# Fitting a minibinder to a molybdopterin synthase sulfur carrier subunit

A surface that mixes oily side chains with charged ones poses a chemical problem: a binder must cover the nonpolar parts without stranding polar groups away from water or a partner. The site on our target, the molybdopterin synthase sulfur carrier subunit from Bacteroidota, is such a surface, and the binder is a 79-residue helical protein.

Target sequence: MEKTHVKIKFPNQFGQYISYIDNLEFEGTKIDDFINTLDGIYGDIKERIFESDGRVRPYINLFLGSKNIESLEGIHTKINNGDTIALLLSRAGG

Starting binder: PLDLDENMTIDEIADALEEAFEGGKPPPLSKLGELFLMILMADEAEKAGVDPEDEEKFEEIARKVAEELIRRARERRAQ

Every verdict on binding here, like every structure, comes from computational prediction rather than measurement.

At the start, the binder's second helix runs across the site, from target I21 and F10 to target R48 and Y59. Its N-terminal loop and first helix lie near target L24 and Y42. Each round mutates the working design, meaning the best binder so far.

Round 1. L2F+F36W enlarges two binder residues: L2, in the N-terminal loop against target L24, T37 and I41, and F36, in helix 2 against target Y42 and I45. Following these mutations, the binder is predicted to bind about as tightly as the working design, which stays unchanged. F2 meets target L24 and E25, while W36 keeps the old partners. The larger rings seem to fit without adding much.

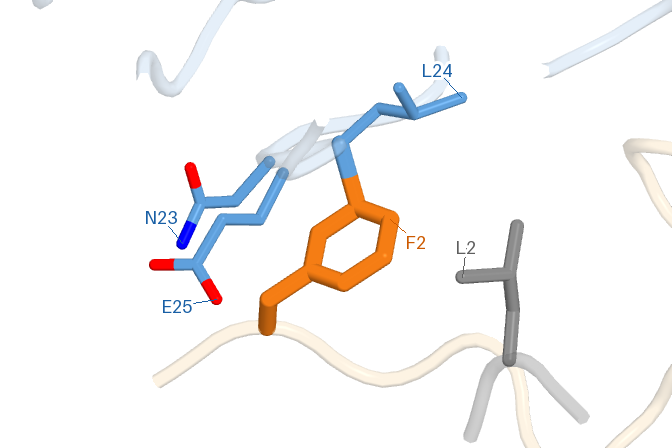
L2F near target N23, L24 and E25, with the old binder laid onto the new pose, the old side chain gray, the new one orange and target residues blue. Dashes in these pictures mark polar contacts in a single prediction; the text follows the consensus of the predictions, so the two can differ.

Round 2. D5P replaces a loop aspartate that has no steady contact with the target. In terms of predicted binding, it is an improvement, and it joins the working design. P5 rests on target I21 and L24. Nearby, binder D3 gains hydrogen bonds to target N23 and, backbone to backbone, target E25, while binder L2 leaves target L24 and I41 and reaches target K3. Proline probably both supplies nonpolar surface and stiffens the loop beside the target's strand.

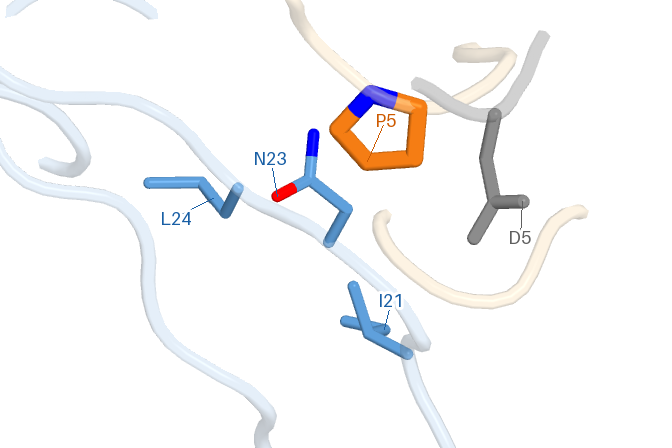
D5P with target I21, N23 and L24.

Round 3. I10T+E34L changes I10, in helix 1 against target Y42, and E34, in helix 2, which touches target F10 and hydrogen-bonds to target S19. Carrying both, the binder forms a weaker predicted interaction, so they are dropped. T10 only grazes target Y42, and L34 contacts target F10 and I18 but cannot make the hydrogen bond. Either loss could be responsible.

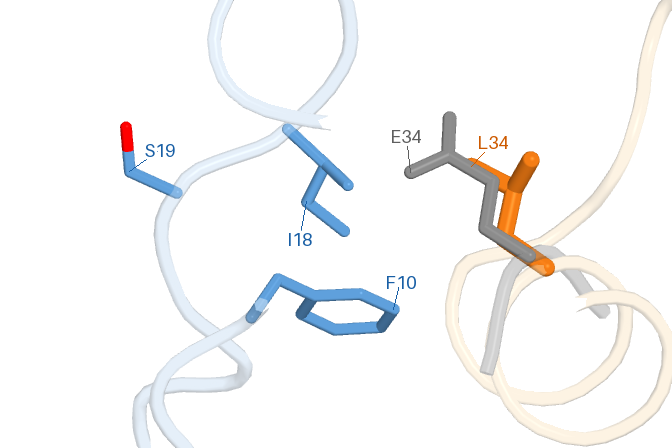
E34L with target F10, I18 and S19.

Round 4. M41I puts a branched side chain where helix 2 touches target Q13. The binder is expected to hold the target about as tightly as before, and the working design keeps M41. Binder I41 reaches target F14 as well as Q13, so an added contact need not bring a gain.

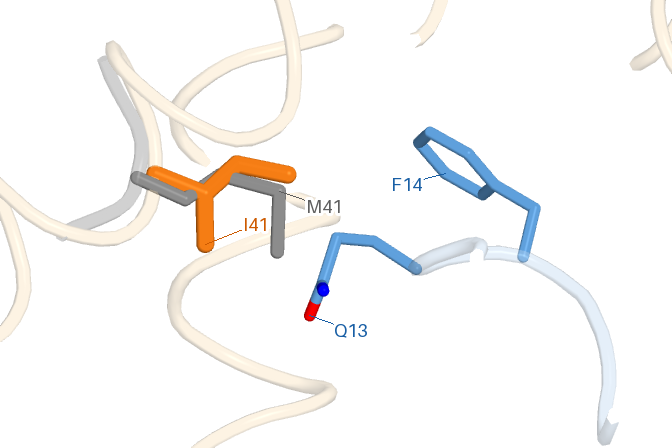
M41I with target Q13 and F14.

Round 5. E34P+L40A+E59Y alters the partner of target F10 and S19, a helix 2 leucine lying on target R48, and a helix 3 glutamate with no steady contact. For predicted binding, this is a large step backward and is discarded. The binder shifts, the bond to target S19 disappears, and binder L2 leaves target K3, E25 and F26. Proline lacks a backbone NH and may disturb helix 2, though its effect is not isolated.

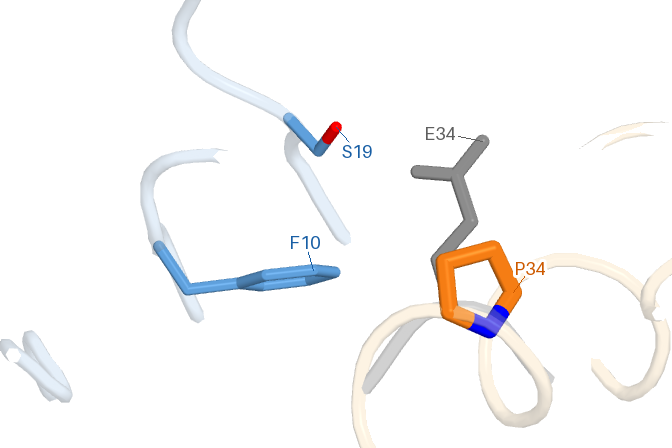
E34P with target F10 and S19.

Round 6. E34Q+F36I+D43W changes helix 2 at the hydrogen bond to target S19, the ring against target Y42 and I45, and a salt bridge to target R48. The modelled interaction is far weaker than that of the working design, which stands. In a shifted pose, Q34 touches target I18, I36 meets target I41, Y42 and I45, and W43 lies against target R48 and R57. Tryptophan can cover an arginine but cannot balance its charge, which is one plausible cost.

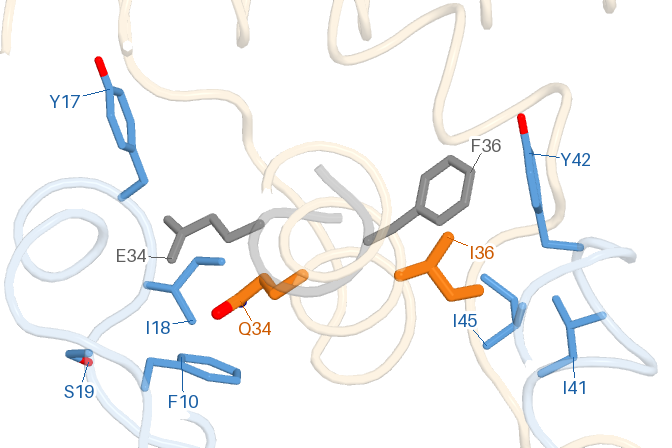
E34Q+F36I with target F10, I18, S19, I41, Y42 and I45.

Round 7. L32Q places a polar amide where a helix 2 leucine sits against target I21. Following this mutation, the binder is predicted to bind far less tightly, so leucine stays. Q32 merely brushes target I21, L24 and Y42, and binder L2 loses its hold too. Here a single mutation accounts for the result, probably because an amide is poorly repaid for leaving water to enter this oily patch.

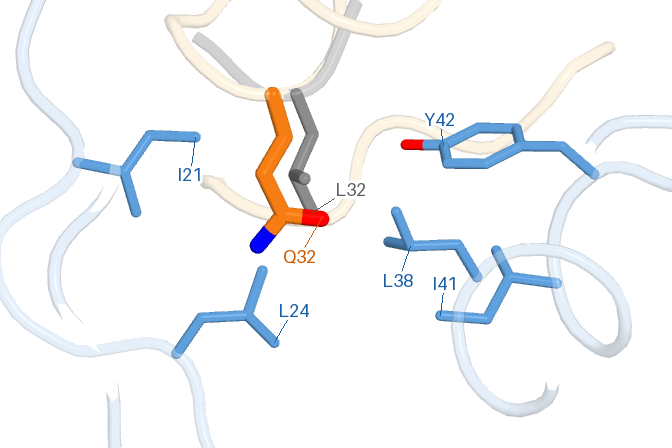
L32Q with target I21, L24, L38, I41 and Y42.

Round 8. K31A trims the neighboring binder lysine, which also touches target I21. In predicted binding, it is neither a gain nor a loss, and is not carried forward. A31 still reaches target I21, suggesting that lysine's length and charge contribute little here.

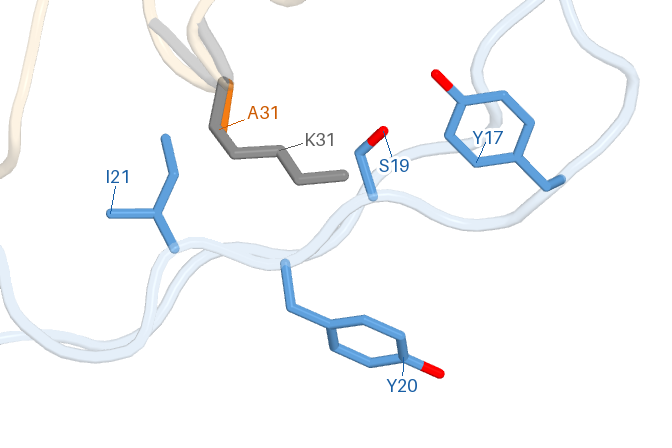
K31A with target Y17, S19, Y20 and I21.

Round 9. I13W+P52W replaces a helix 1 isoleucine on target Y42 and a loop proline nestled among target Y59, L89, S90 and R91. With both tryptophans, the binder forms a weaker computed interaction, and neither is kept. W13 has no steady target contact. W52 retains target L89 and R91 and hydrogen-bonds to the backbone of target S90, but loses target Y59. The rings may be too bulky to sit where the smaller residues do.

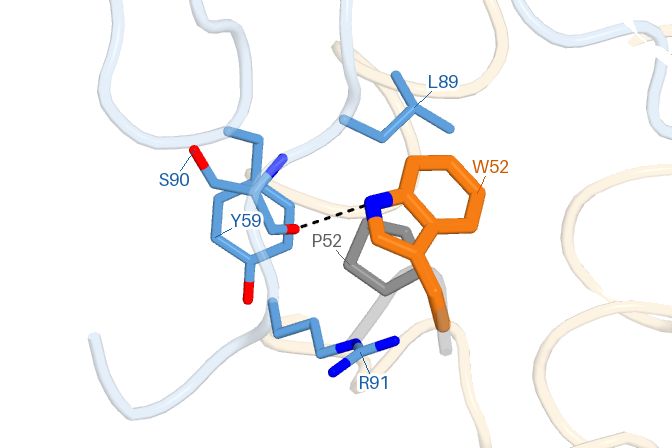
P52W with target Y59, L89, S90 and R91.

Round 10. L2Y+A42L changes L2, now on target K3, E25 and F26, and A42, in helix 2 against target I60 and L89. This binder is expected to bind less tightly and is set aside. L42 keeps alanine's partners, but Y2 finds no stable contact, and binder D3 loses its hydrogen bonds to target N23 and E25. A loosened loop is a likely cause, although crowding at position 42 remains possible.

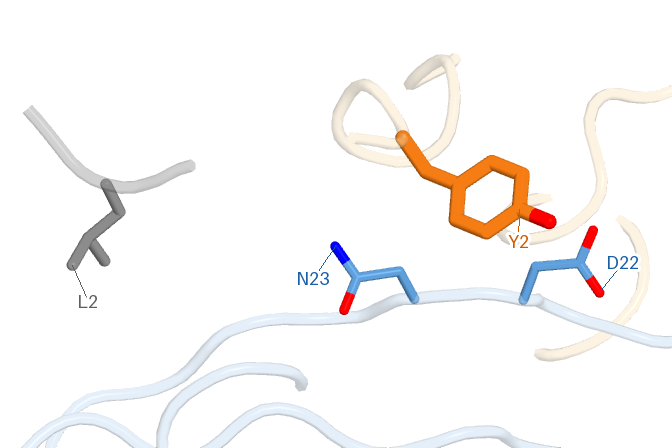
L2Y near target D22 and N23, with the old binder laid onto the new pose.

Round 11. D3H+E34R+A62L replaces the loop aspartate bonded to target N23 and E25, the glutamate bonded to target S19, and a helix 3 alanine that skims target F14. In terms of predicted binding, this is a step backward, and the working design stands. H3 hardly reaches target E25, R34 moves to target I18, and L62 meets target Y17. The new contacts apparently do not repay the lost hydrogen bonds.

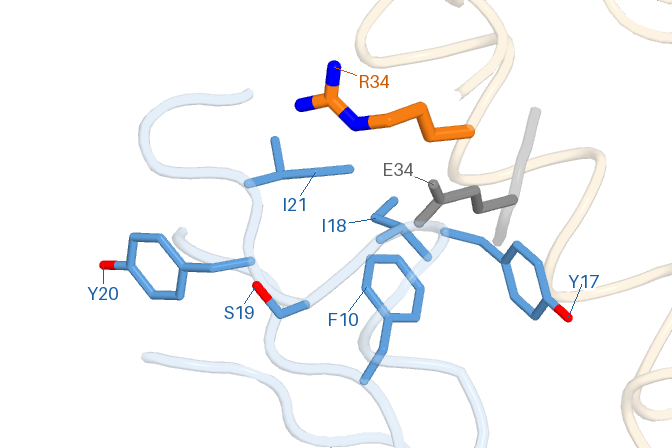
E34R with target F10, Y17, I18, S19, Y20 and I21.

Round 12. K25P+E46K+P52I changes a loop lysine without steady contact, a helix 2 glutamate salt-bridged to target R57 though close to target E51, and the proline by target Y59 and L89. The resulting interaction is predicted to be far weaker, so the set is dropped. The pose moves, K46 retains only target Y59, I52 scarcely meets target L89 and S90, and P25 stays free. Reversing a charge beside an arginine and loosening the proline's fit could both hurt.

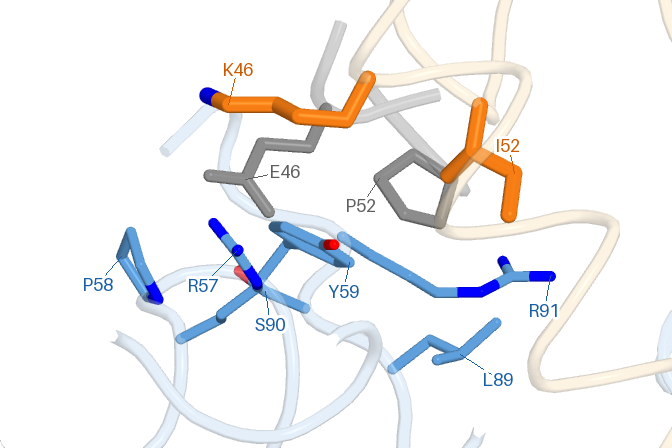
E46K+P52I with target R57, P58, Y59, L89, S90 and R91.

Round 13. L29V+L32P alters a loop leucine with no steady partner and the helix 2 leucine on target I21. Following these mutations, the binder is predicted to bind much less tightly, and both leucines stay. In the displaced binder, P32 makes a backbone hydrogen bond to target Y42 but gives up target I21. This agrees with round 7, and proline may also distort the helix, though L29V is not tested alone.

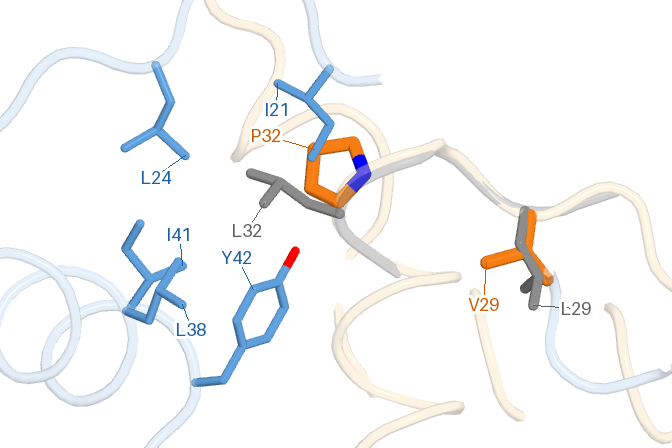
L29V+L32P with target I21, L24, L38, I41 and Y42.

Round 14. L35R+E46L adds a charge where helix 2 meets target I8, F10 and L38, and removes the charge paired with target R57. For computed binding, this is a large setback and is discarded. No reliable pose emerges, so new contacts cannot be read. Burying arginine among nonpolar residues and losing a salt bridge are both plausible penalties.

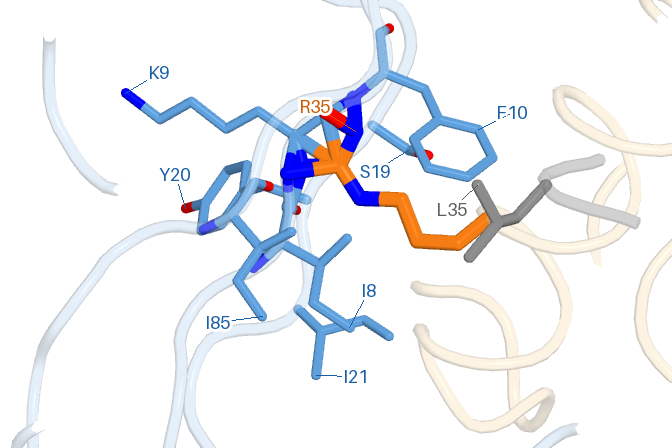
L35R with target I8, F10, S19, I21 and I85.

Round 15. N7I+M38F+A62Q changes a loop asparagine hydrogen-bonded to target Y42, a helix 2 methionine among target F10, P11, Q13, L87 and L89, and the alanine near target F14. Carrying these, the binder forms a stronger predicted interaction and becomes the working design. I7 lies against target I41. F38 trades target Q13 for L88 and keeps the other partners, while Q62 touches target F14 and hydrogen-bonds to the backbone of target Q13. A rigid ring may fill this nonpolar patch better, but any of the mutations could supply the gain.

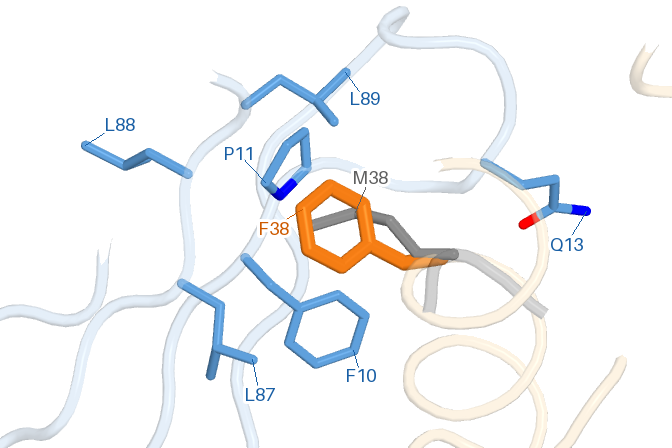
M38F with target F10, P11, Q13, L87, L88 and L89.

Round 16. R63M replaces a helix 3 arginine that makes no lasting target contact. The binder is expected to bind about as tightly as the working design, which keeps R63. M63 also stays clear of the target, which probably explains the indifference.

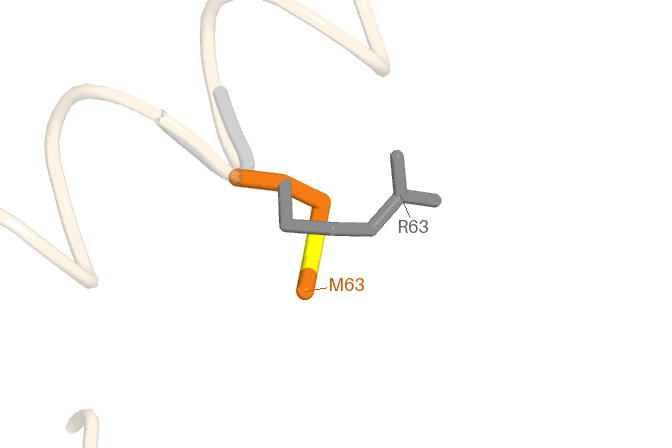
R63M, with no target residue close enough to be drawn.

Round 17. I10V+M41I shortens the helix 1 residue on target Y42 and replaces a helix 2 methionine that now only grazes target Q13. In terms of predicted binding, the pair is an improvement and is adopted. V10 keeps its contact with target Y42, and binder I41 settles against target Q13. M41I alone makes no clear difference in round 4, so the gain may come from V10, the pairing or the changed background; the contacts do not settle which.

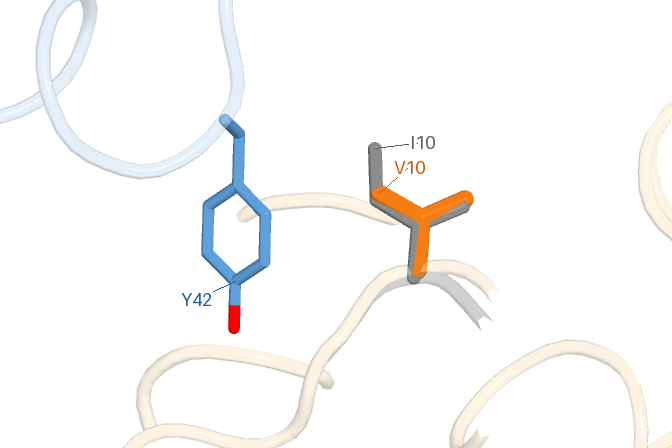
I10V with target Y42.

The best design overall carries D5P+N7I+I10V+M38F+M41I+A62Q. It is predicted to bind far better than the start, with a confidently modelled interface.

Final binder: PLDLPEIMTVDEIADALEEAFEGGKPPPLSKLGELFLFILIADEAEKAGVDPEDEEKFEEIQRKVAEELIRRARERRAQ

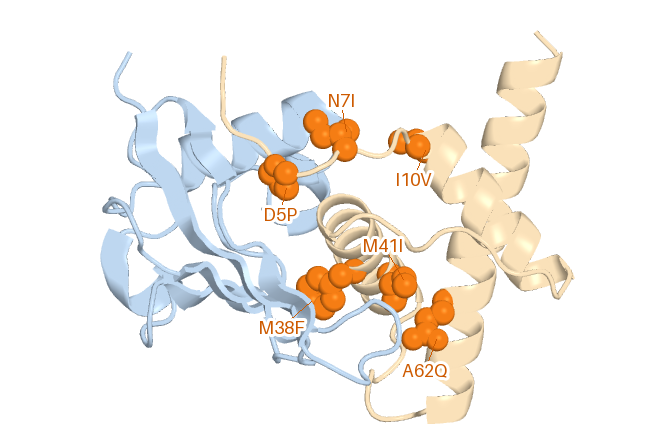
The whole final complex, with the target pale blue, the binder pale orange and the side chains that differ from the start as orange spheres.

The predictions favor a nonpolar face on binder helix 2: L32 on target I21, L35 on target I8 and F10, F38 between target F10 and L89, and I39, never varied here, on target I45 and I49. The evidence is cleanest for L32. Around that face they favor matched polar partners, with E34 bonded to target S19, D43 to target R48 and E46 to target R57, although these positions are only tested alongside others.

Outside that helix, the predictions favor proline at binder position 5, with L2 and D3 lying along the target's strand. The best design also has modest aliphatic residues at 7, 10 and 13 over target I41 and Y42, a compact P52 by target Y59, and Q62 reaching the target's backbone. Binder positions 31 and 63 tolerate the substitutions tried. The predictions argue against polar or charged residues in the oily face and, less directly, against prolines in helix 2, loss of the paired acids, and tryptophans at 13 and 52.